The binder covers a patch of holo-[acyl-carrier-protein] synthase from Bacillales where several helices, a strand and a loop come together. Aromatic and aliphatic side chains lie there among charged ones. The binder is a nanobody (VHH), numbered sequentially along its chain rather than by an antibody scheme. All structures and binding outcomes here are computed, and none is measured.

Target sequence: MIKGIGLDMIDLERVKQVVEKNPRFIERVLTEKEIKQFEKYEGNRKIEFLAGRFAAKEAYAKANGTGFGKHLSFTDVEILQVEDGRPHVTLPVKSGENVFVSITHTARSAAAQVIIEI

Starting binder sequence: QLQLVESGGGLVQAGGSMRLSCAASGFSDIFAMGWHRQAPGKQRELVAKITELGTEYDDSVKGRFTISRDNTKNTVYLQMNSLKVEDTAVYYCAARTWRNAFGWSYWGQGTQVTVSS

Backbone model:
């Protein structure tokens, strides 16, 4: 059964500008493990990775529904690349839920879709 | 301690304009601010949202409403042009913080906007 679907898209140039102005944006969005993967990229690939993870975490929030009264941050959602390069949601771990994510980008935008199955 | 205070509502004729303001106090880590509205007998709906990454609007207000933010005052504005009777609602300011990023966790008390024909 599908619990929810979320979709989000963001502008790569805006992400780049935010990071240049406030580098703490990176650690506000990414977990420590995600930062390790982020640091392996260079140049525009860093911005694409960060933007993709941001979009995916926003899509996760939409798929999960509105969390009233919950204390949740972007770093409570973790999405890691596995050996074949595909992203997998590793946090949060919720019994009885399967979470699927797809991330893509163009030259100008990053987009992500999340499906939560129960 | 943490407060969102709306102002600027009132009565306006159709076709007119109005500007809403929302002052945020006590916040140190706002991620997003937005305007929601609730018409009589309807559920509250997001009208406009602003983050460092940009703005987003409900389809019913695109081209007529503009959200903007004064970062030095932690204040968000909603400029409403070409108002229609169906824009009549209580308008609520809301905020999302980095610590509580998934959902609108902080709300103002609301300001009434009434558009007469």

At the start, binder F31 in CDR1 rests against target F54 and F74, and binder L53 in CDR2 lies among helix side chains. In CDR3, binder W98 meets target F25, R28, V29 and F74, while binder residues 100 to 102 follow the target loop around L72. Each design is made from the template, meaning the best design so far, and is compared with it.

Do L53→I, R99→D and N100→V leave the binder's predicted affinity intact?

Result: No, predicted affinity drops sharply. In the template, binder L53 nestles against target R14, V15, V18, F25 and F54, R99 grazes target L72 and S73, and N100 leans on target H71. The variant has no reliable placement. Branching closer to the backbone at 53 and 100, or the reversed charge at 99, could be responsible.

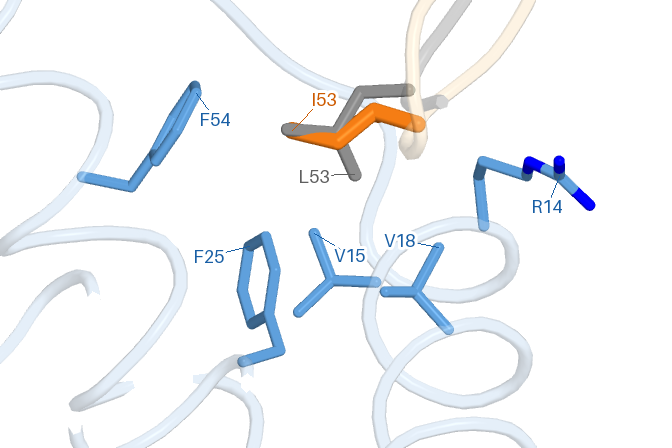
L53→I beside target R14, V15, V18, F25 and F54, with the old side chain gray, the new one orange and target residues blue. Each close-up shows one of several predicted models, with close polar atoms joined by dashes; only those that persist from model to model count as bonds in the text.

Is the design with R99→I and A101→R an improvement over the template for binding the target?

Result: No, it is predicted to be a large step backward, and its position on the target is uncertain. Binder A101 normally pairs its backbone with that of target L72 and touches target F74. A long, charged arginine may not fit so close a space, although the isoleucine at 99 could also contribute.

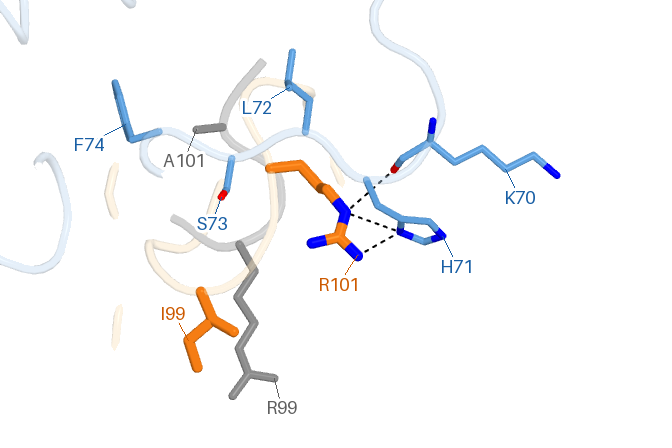
A101→R and R99→I near target K70, H71, L72, S73 and F74.

Would the design with A32→V and R99→K outcompete the template for the target?

Result: Yes, the prediction is that it would, and it becomes the template. Binder position 32 in CDR1 has no lasting target contact either way. Lysine at 99 keeps the positive charge and brushes target H71 as well as L72 and S73. Elsewhere, binder E52 gains contact with target V18, and binder L53 forms a backbone hydrogen bond to target R14. Binder F102 trades target V77 for E58, which loses its salt bridge to binder R96. The interface seems to resettle, but neither edit can be credited alone.

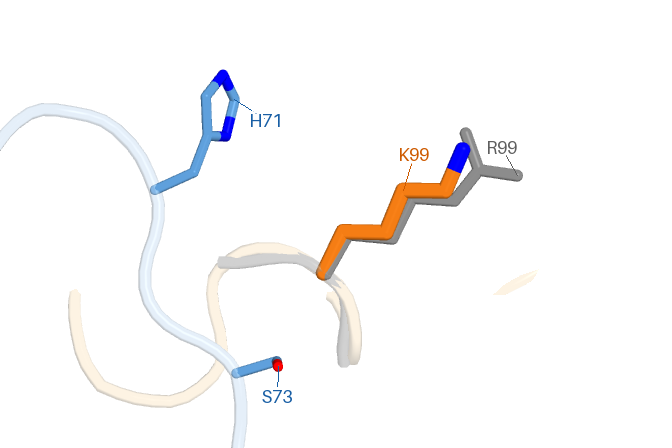
R99→K beside target H71 and S73.

Does predicted affinity stay intact with F31→P, L53→V and F102→I?

Result: No, it falls steeply, and no dependable bound structure emerges. The template's F102 lies against target K57, E58, A61, L72 and F74, while its F31 and L53 both meet target F54. Removing two rings and shortening the leucine probably strips nonpolar contact from all three CDRs.

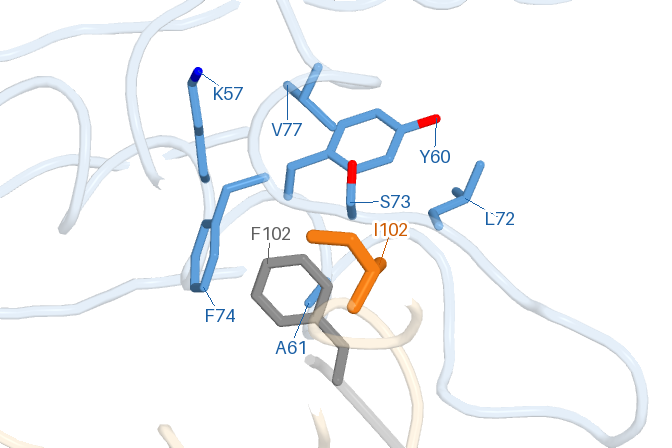
F102→I among target K57, A61, L72 and F74.

Does the design with L53→W and W98→Y improve on the template?

Result: No, modelled binding is far worse. The variant cannot be placed with confidence, so only the old contacts offer clues. Tryptophan may crowd the leucine's space between target I10, V18 and F54, while tyrosine offers less ring surface to target F25, R28, V29 and F74.

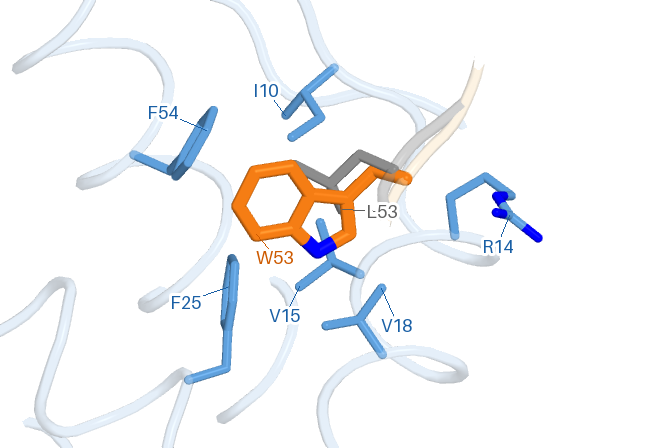
L53→W laid onto the template's pose, near target I10, V18, F25 and F54.

Would a design carrying L53→Q and W98→Y beat the template to the target?

Result: No, it is expected to lose by a wide margin, again without a trustworthy pose. Glutamine is nearer to leucine in size, but would bring a polar amide among the largely nonpolar target I10, V15, V18, F25 and F54. This design shares W98→Y with the previous one, so position 53 cannot take sole blame.

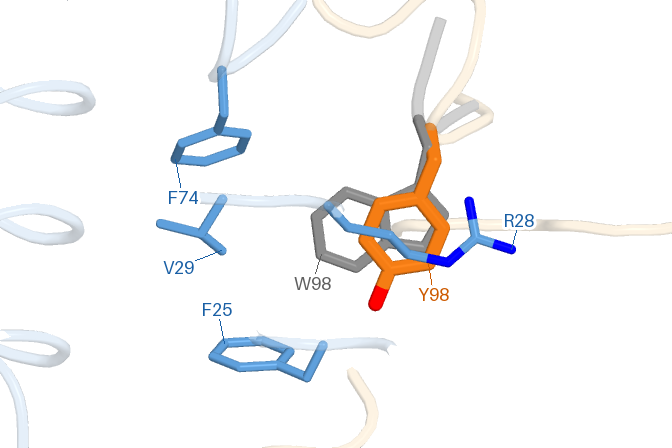
W98→Y laid onto the template's pose, near target F25, R28, V29 and F74.

Do V32→A and G103→T preserve the binder's predicted affinity?

Result: Predicted affinity actually increases, and both edits are carried forward. Neither position holds a steady target contact before or after, but binder N100 gains a hydrogen bond to the backbone of target L72. Threonine is less flexible than glycine and might steady CDR3, though its effect is not separated from the return to alanine at 32.

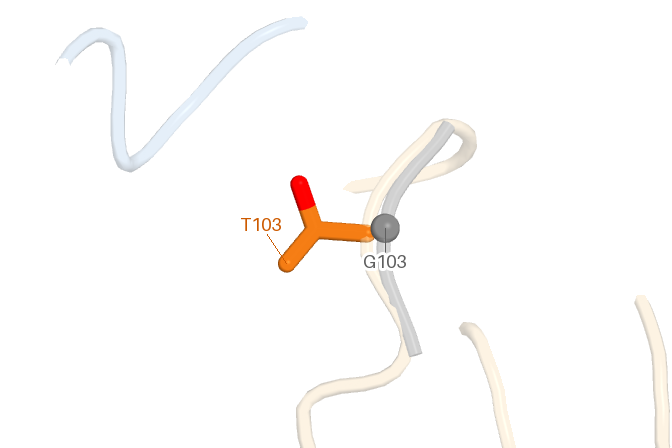
G103→T, with no target residue close enough to be drawn.

Is the design with K99→R and S105→A an improvement over the template?

Result: No, predicted binding is on par, and the template stays. Binder K99 rests on target H71, whereas arginine only skims target H71, L72 and S73. Position 105 in CDR3 makes no lasting contact with either side chain. Keeping the charge and removing a peripheral hydroxyl apparently changes little.

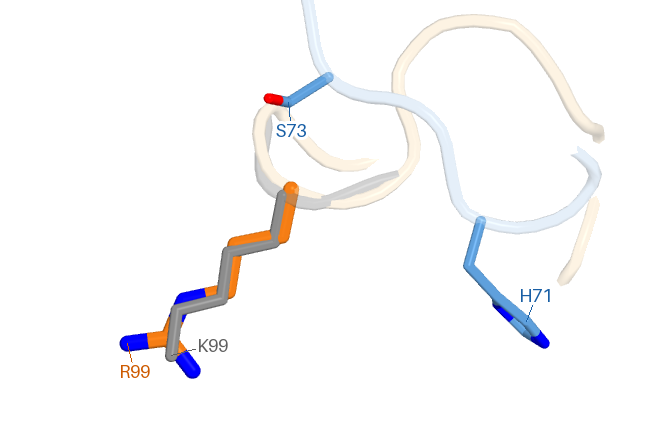
K99→R next to target H71 and S73.

Would the design with E56→D and K99→R outcompete the template?

Result: Plausibly not; they look evenly matched in the prediction, so the template is kept. Arginine again exchanges the lysine's contact with target H71 for light touches along that loop. The shorter acid at 56 in CDR2 keeps its charge and, like glutamate, has no steady partner on the target.

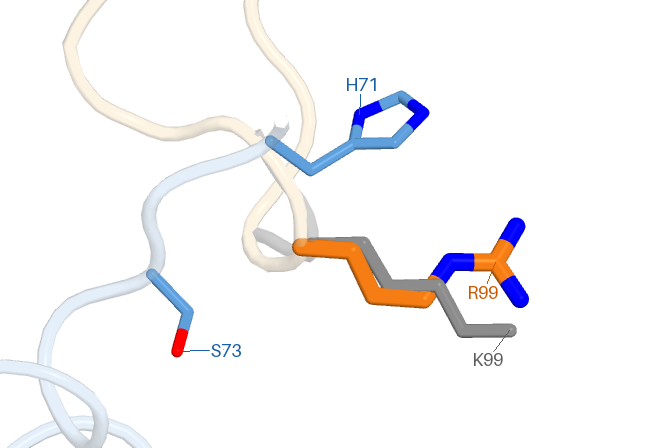
K99→R alongside target H71 and S73.

Do E52→F, W98→D and K99→H leave predicted affinity intact?

Result: No, it drops heavily, and the bound arrangement is unresolved. In the template, binder E52 touches target V18 and makes a backbone hydrogen bond to target R14, while binder K99 meets target H71. A small acid seems a poor substitute for W98 against the nonpolar target F25, V29 and F74, but any of the edits may contribute.

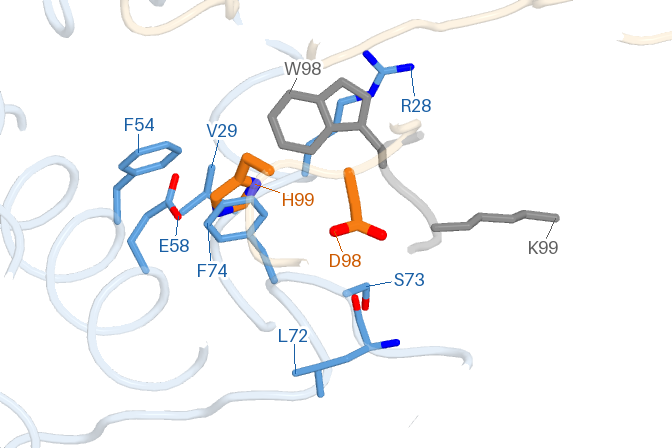
W98→D and K99→H laid onto the template's pose, near target R28, V29, S73 and F74.

Do K99→R, N100→Y and F102→H together improve on the template?

Result: No, computed binding takes a large step backward. Binder N100 hydrogen-bonds to the backbone of target K70 and L72, whereas tyrosine simply lies against target H71. Histidine at 102 adds a hydrogen bond to target E58 but loses target K57 and S73. Since arginine at 99 is tolerated in other designs, the lost backbone bonds and the more polar ring are the likelier causes.

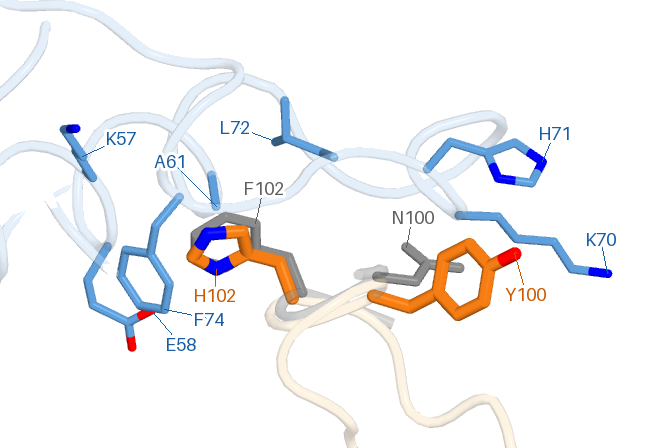
F102→H and N100→Y among target K57, E58, K70, H71 and L72.

Would the design with F31→W and W98→Y outcompete the template?

Result: No, it is predicted to lose badly. Tryptophan at 31 keeps target F54 and F74 and also reaches target F25. Tyrosine at 98 lets go of target V29, and binder F102 loses target S73. Both edited positions remain aromatic, which suggests that ring size and shape matter here.

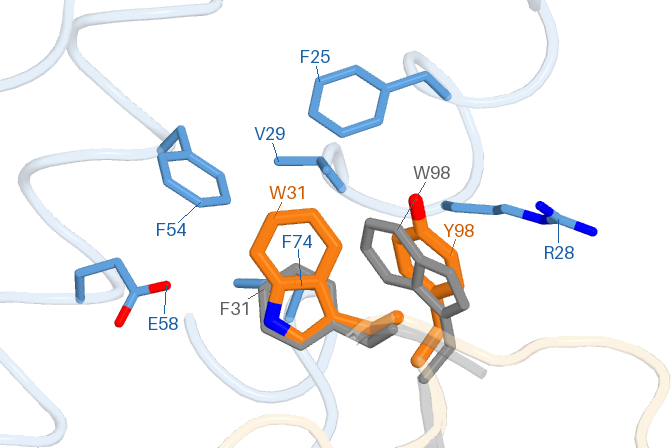
W98→Y and F31→W against target F25, V29, F54 and F74.

Is predicted affinity intact after D29→T, F31→L and L53→V?

Result: No, it is much lower, with no convincing placement on the target. Binder D29 in CDR1 only grazes target R28, but binder F31 and L53 both press against target F54 and its nonpolar neighbours. Smaller side chains may leave that surface poorly covered.

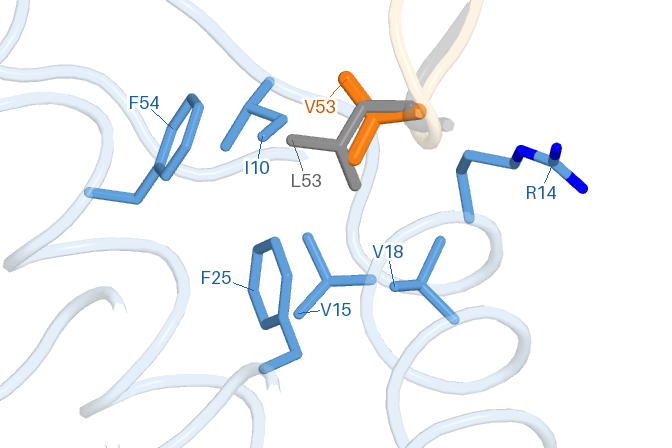
L53→V laid onto the template's pose, near target I10, V18, F25 and F54.

Is the design with A32→V, T51→S and L53→M an improvement over the template?

Result: Yes, it is a predicted improvement and becomes the template. Binder positions 32 and 51 make no steady target contact before or after. Methionine at 53 retains target I10, R14, F25 and F54 while giving up target V15 and V18. Its flexible, unbranched chain may fit more comfortably, but the contacts alone do not explain the gain, and the other edits may share in it.

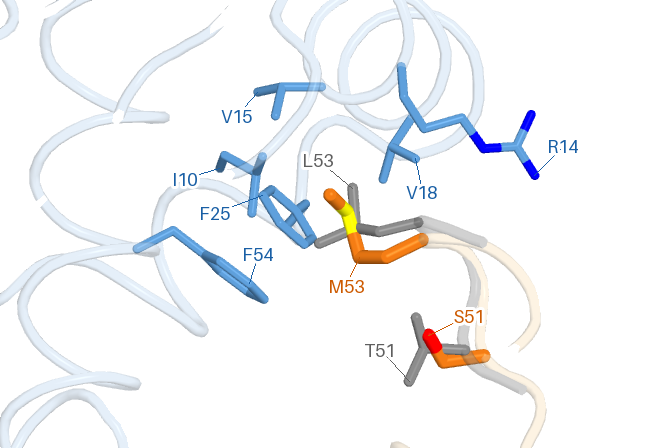
L53→M and T51→S with target I10, R14, F25 and F54.

Would a design with K99→S and T103→Y win the target from the template?

Result: Plausibly not; modelled binding is about equal, and neither edit is kept. Serine at 99 replaces light touches on target L72 and S73 with a backbone hydrogen bond to target H71. Where binder T103 merely brushes target K70, tyrosine lies along target K70, H71 and L72 and hydrogen-bonds to the backbone of target G65. Added contacts evidently need not raise predicted affinity.

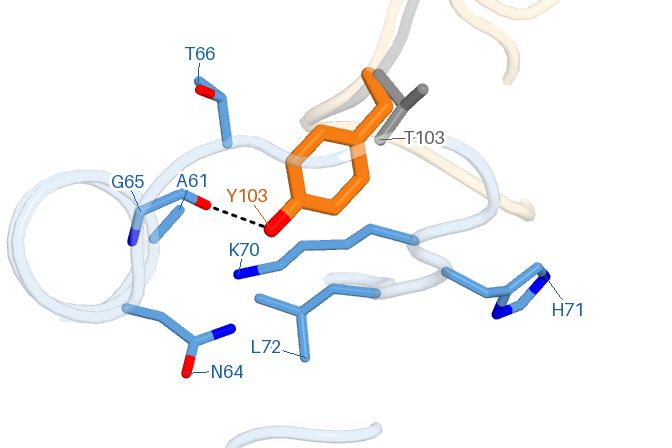
T103→Y beside target G65, K70, H71 and L72.

Do E52→Q, M53→D and K99→W leave predicted affinity intact?

Result: No, it falls a long way, and the model settles on no reliable pose. Aspartate would put a charge where binder M53 meets target I10, F25 and F54, and burying a charge is usually costly. The amide at 52, near target V18, and the bulky ring at 99, near target L72, may add to the loss.

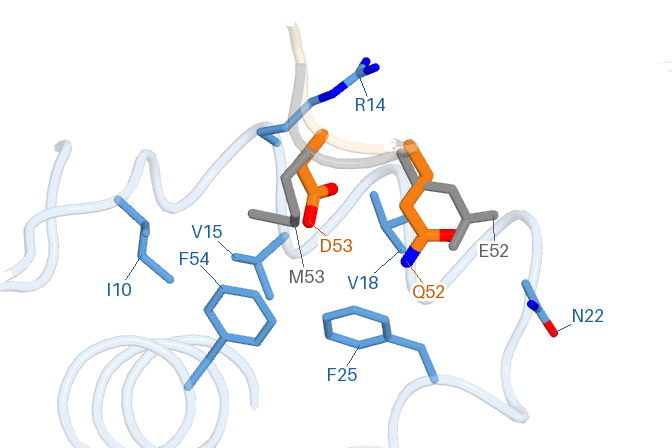
M53→D and E52→Q laid onto the template's pose, near target I10, R14, V18 and F54.

Does the design with A101→S, F102→G and T103→G improve on the template?

Result: No, it is a major step backward in predicted binding. Serine at 101 keeps alanine's contacts and adds a hydrogen bond to the backbone of target F74. Glycine at 102 makes a backbone bond with target L72 but loses all the ring's packing, and glycine at 103 skims target F68 instead of K70. Binder R96 regains its salt bridge with target E58, while binder N100 loses its bond to target L72. The new polar contacts seem unable to offset a missing ring and a looser loop.

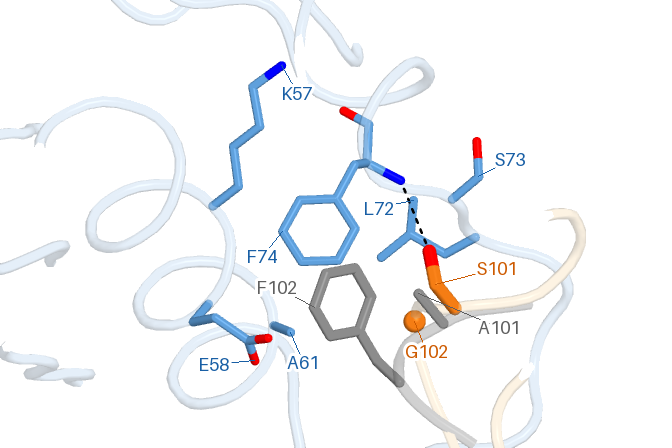
F102→G and A101→S among target K57, E58, A61, L72 and F74.

Would the design with W98→Y and F102→Y outcompete the template?

Result: No, it is expected to fall far behind. Tyrosine at 98 again misses target V29, and tyrosine at 102 exchanges target E58 for V77. Binder M53 picks up target V18, but binder N100 loses its hydrogen bond to target L72. Either the smaller ring at 98 or the added hydroxyl at 102 could disturb the fit.

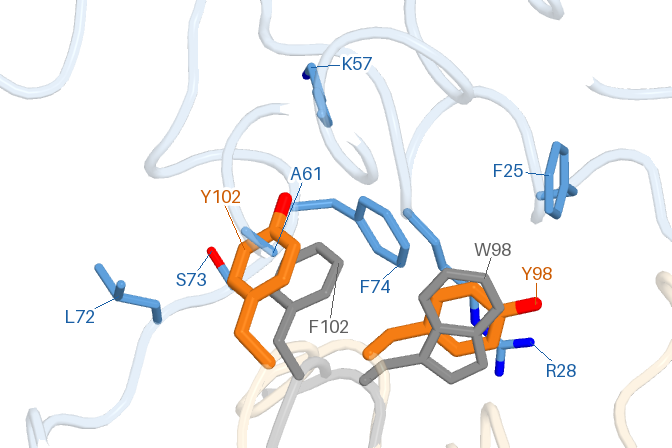
F102→Y and W98→Y near target F25, R28, K57, A61 and F74.

Do M53→V, K99→R and T103→G preserve predicted affinity?

Result: No, it drops greatly. Valine at 53 keeps target I10, F25 and F54 but no longer reaches target R14. Arginine at 99 grazes only target S73, glycine at 103 gives up a light touch on target K70, and binder N100 loses its bond to target L72. A shorter side chain in CDR2 and a more mobile CDR3 are both plausible causes.

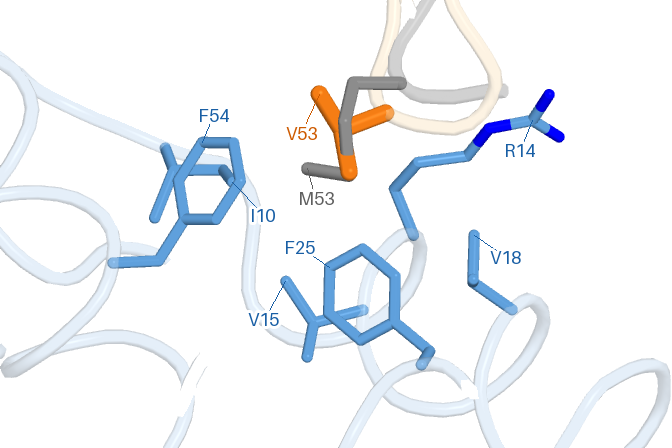
M53→V beside target I10, R14, F25 and F54.

The best design overall is the one produced by A32→V, T51→S and L53→M, which also inherits R99→K and G103→T. It is predicted to bind far better than the start, and its interface is modelled with confidence.

Final binder sequence: QLQLVESGGGLVQAGGSMRLSCAASGFSDIFVMGWHRQAPGKQRELVAKISEMGTEYDDSVKGRFTISRDNTKNTVYLQMNSLKVEDTAVYYCAARTWKNAFTWSYWGQGTQVTVSS

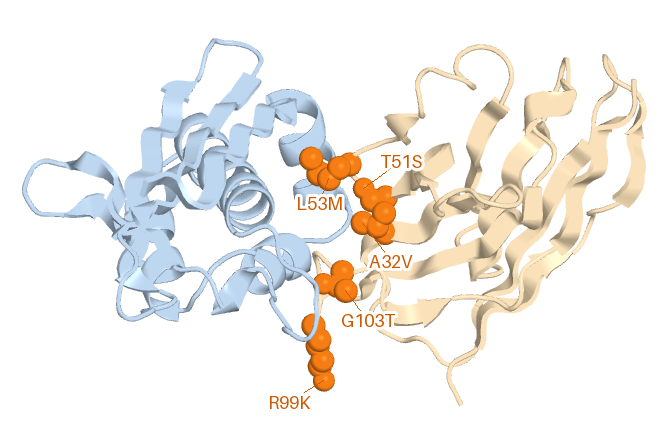
The whole final complex, with the target pale blue, the binder pale orange and side chains that differ from the start as orange spheres.

Against this target, the predictions favor a nonpolar interface built from all three CDRs. They favor phenylalanine at binder 31 against target F54 and F74, and methionine or leucine at 53 against target I10, R14, F25 and F54. In CDR3, they favor tryptophan at 98, large enough to reach target V29, and phenylalanine at 102 against target K57, E58, A61, L72 and F74. Between those rings, binder N100 and the small A101 hydrogen-bond to the backbone of target L72.

There is more latitude at the edges, where comparable designs carry lysine, arginine or serine at binder 99 and threonine or tyrosine at 103. Because every design combines edits, preferences at single positions remain inferences. With that limit, the predictions favor avoiding polar, beta-branched or very bulky side chains at 53, bulky replacements at 100 and 101, a return to glycine at 103, and any exchange of the rings at 31, 98 and 102, even for another aromatic.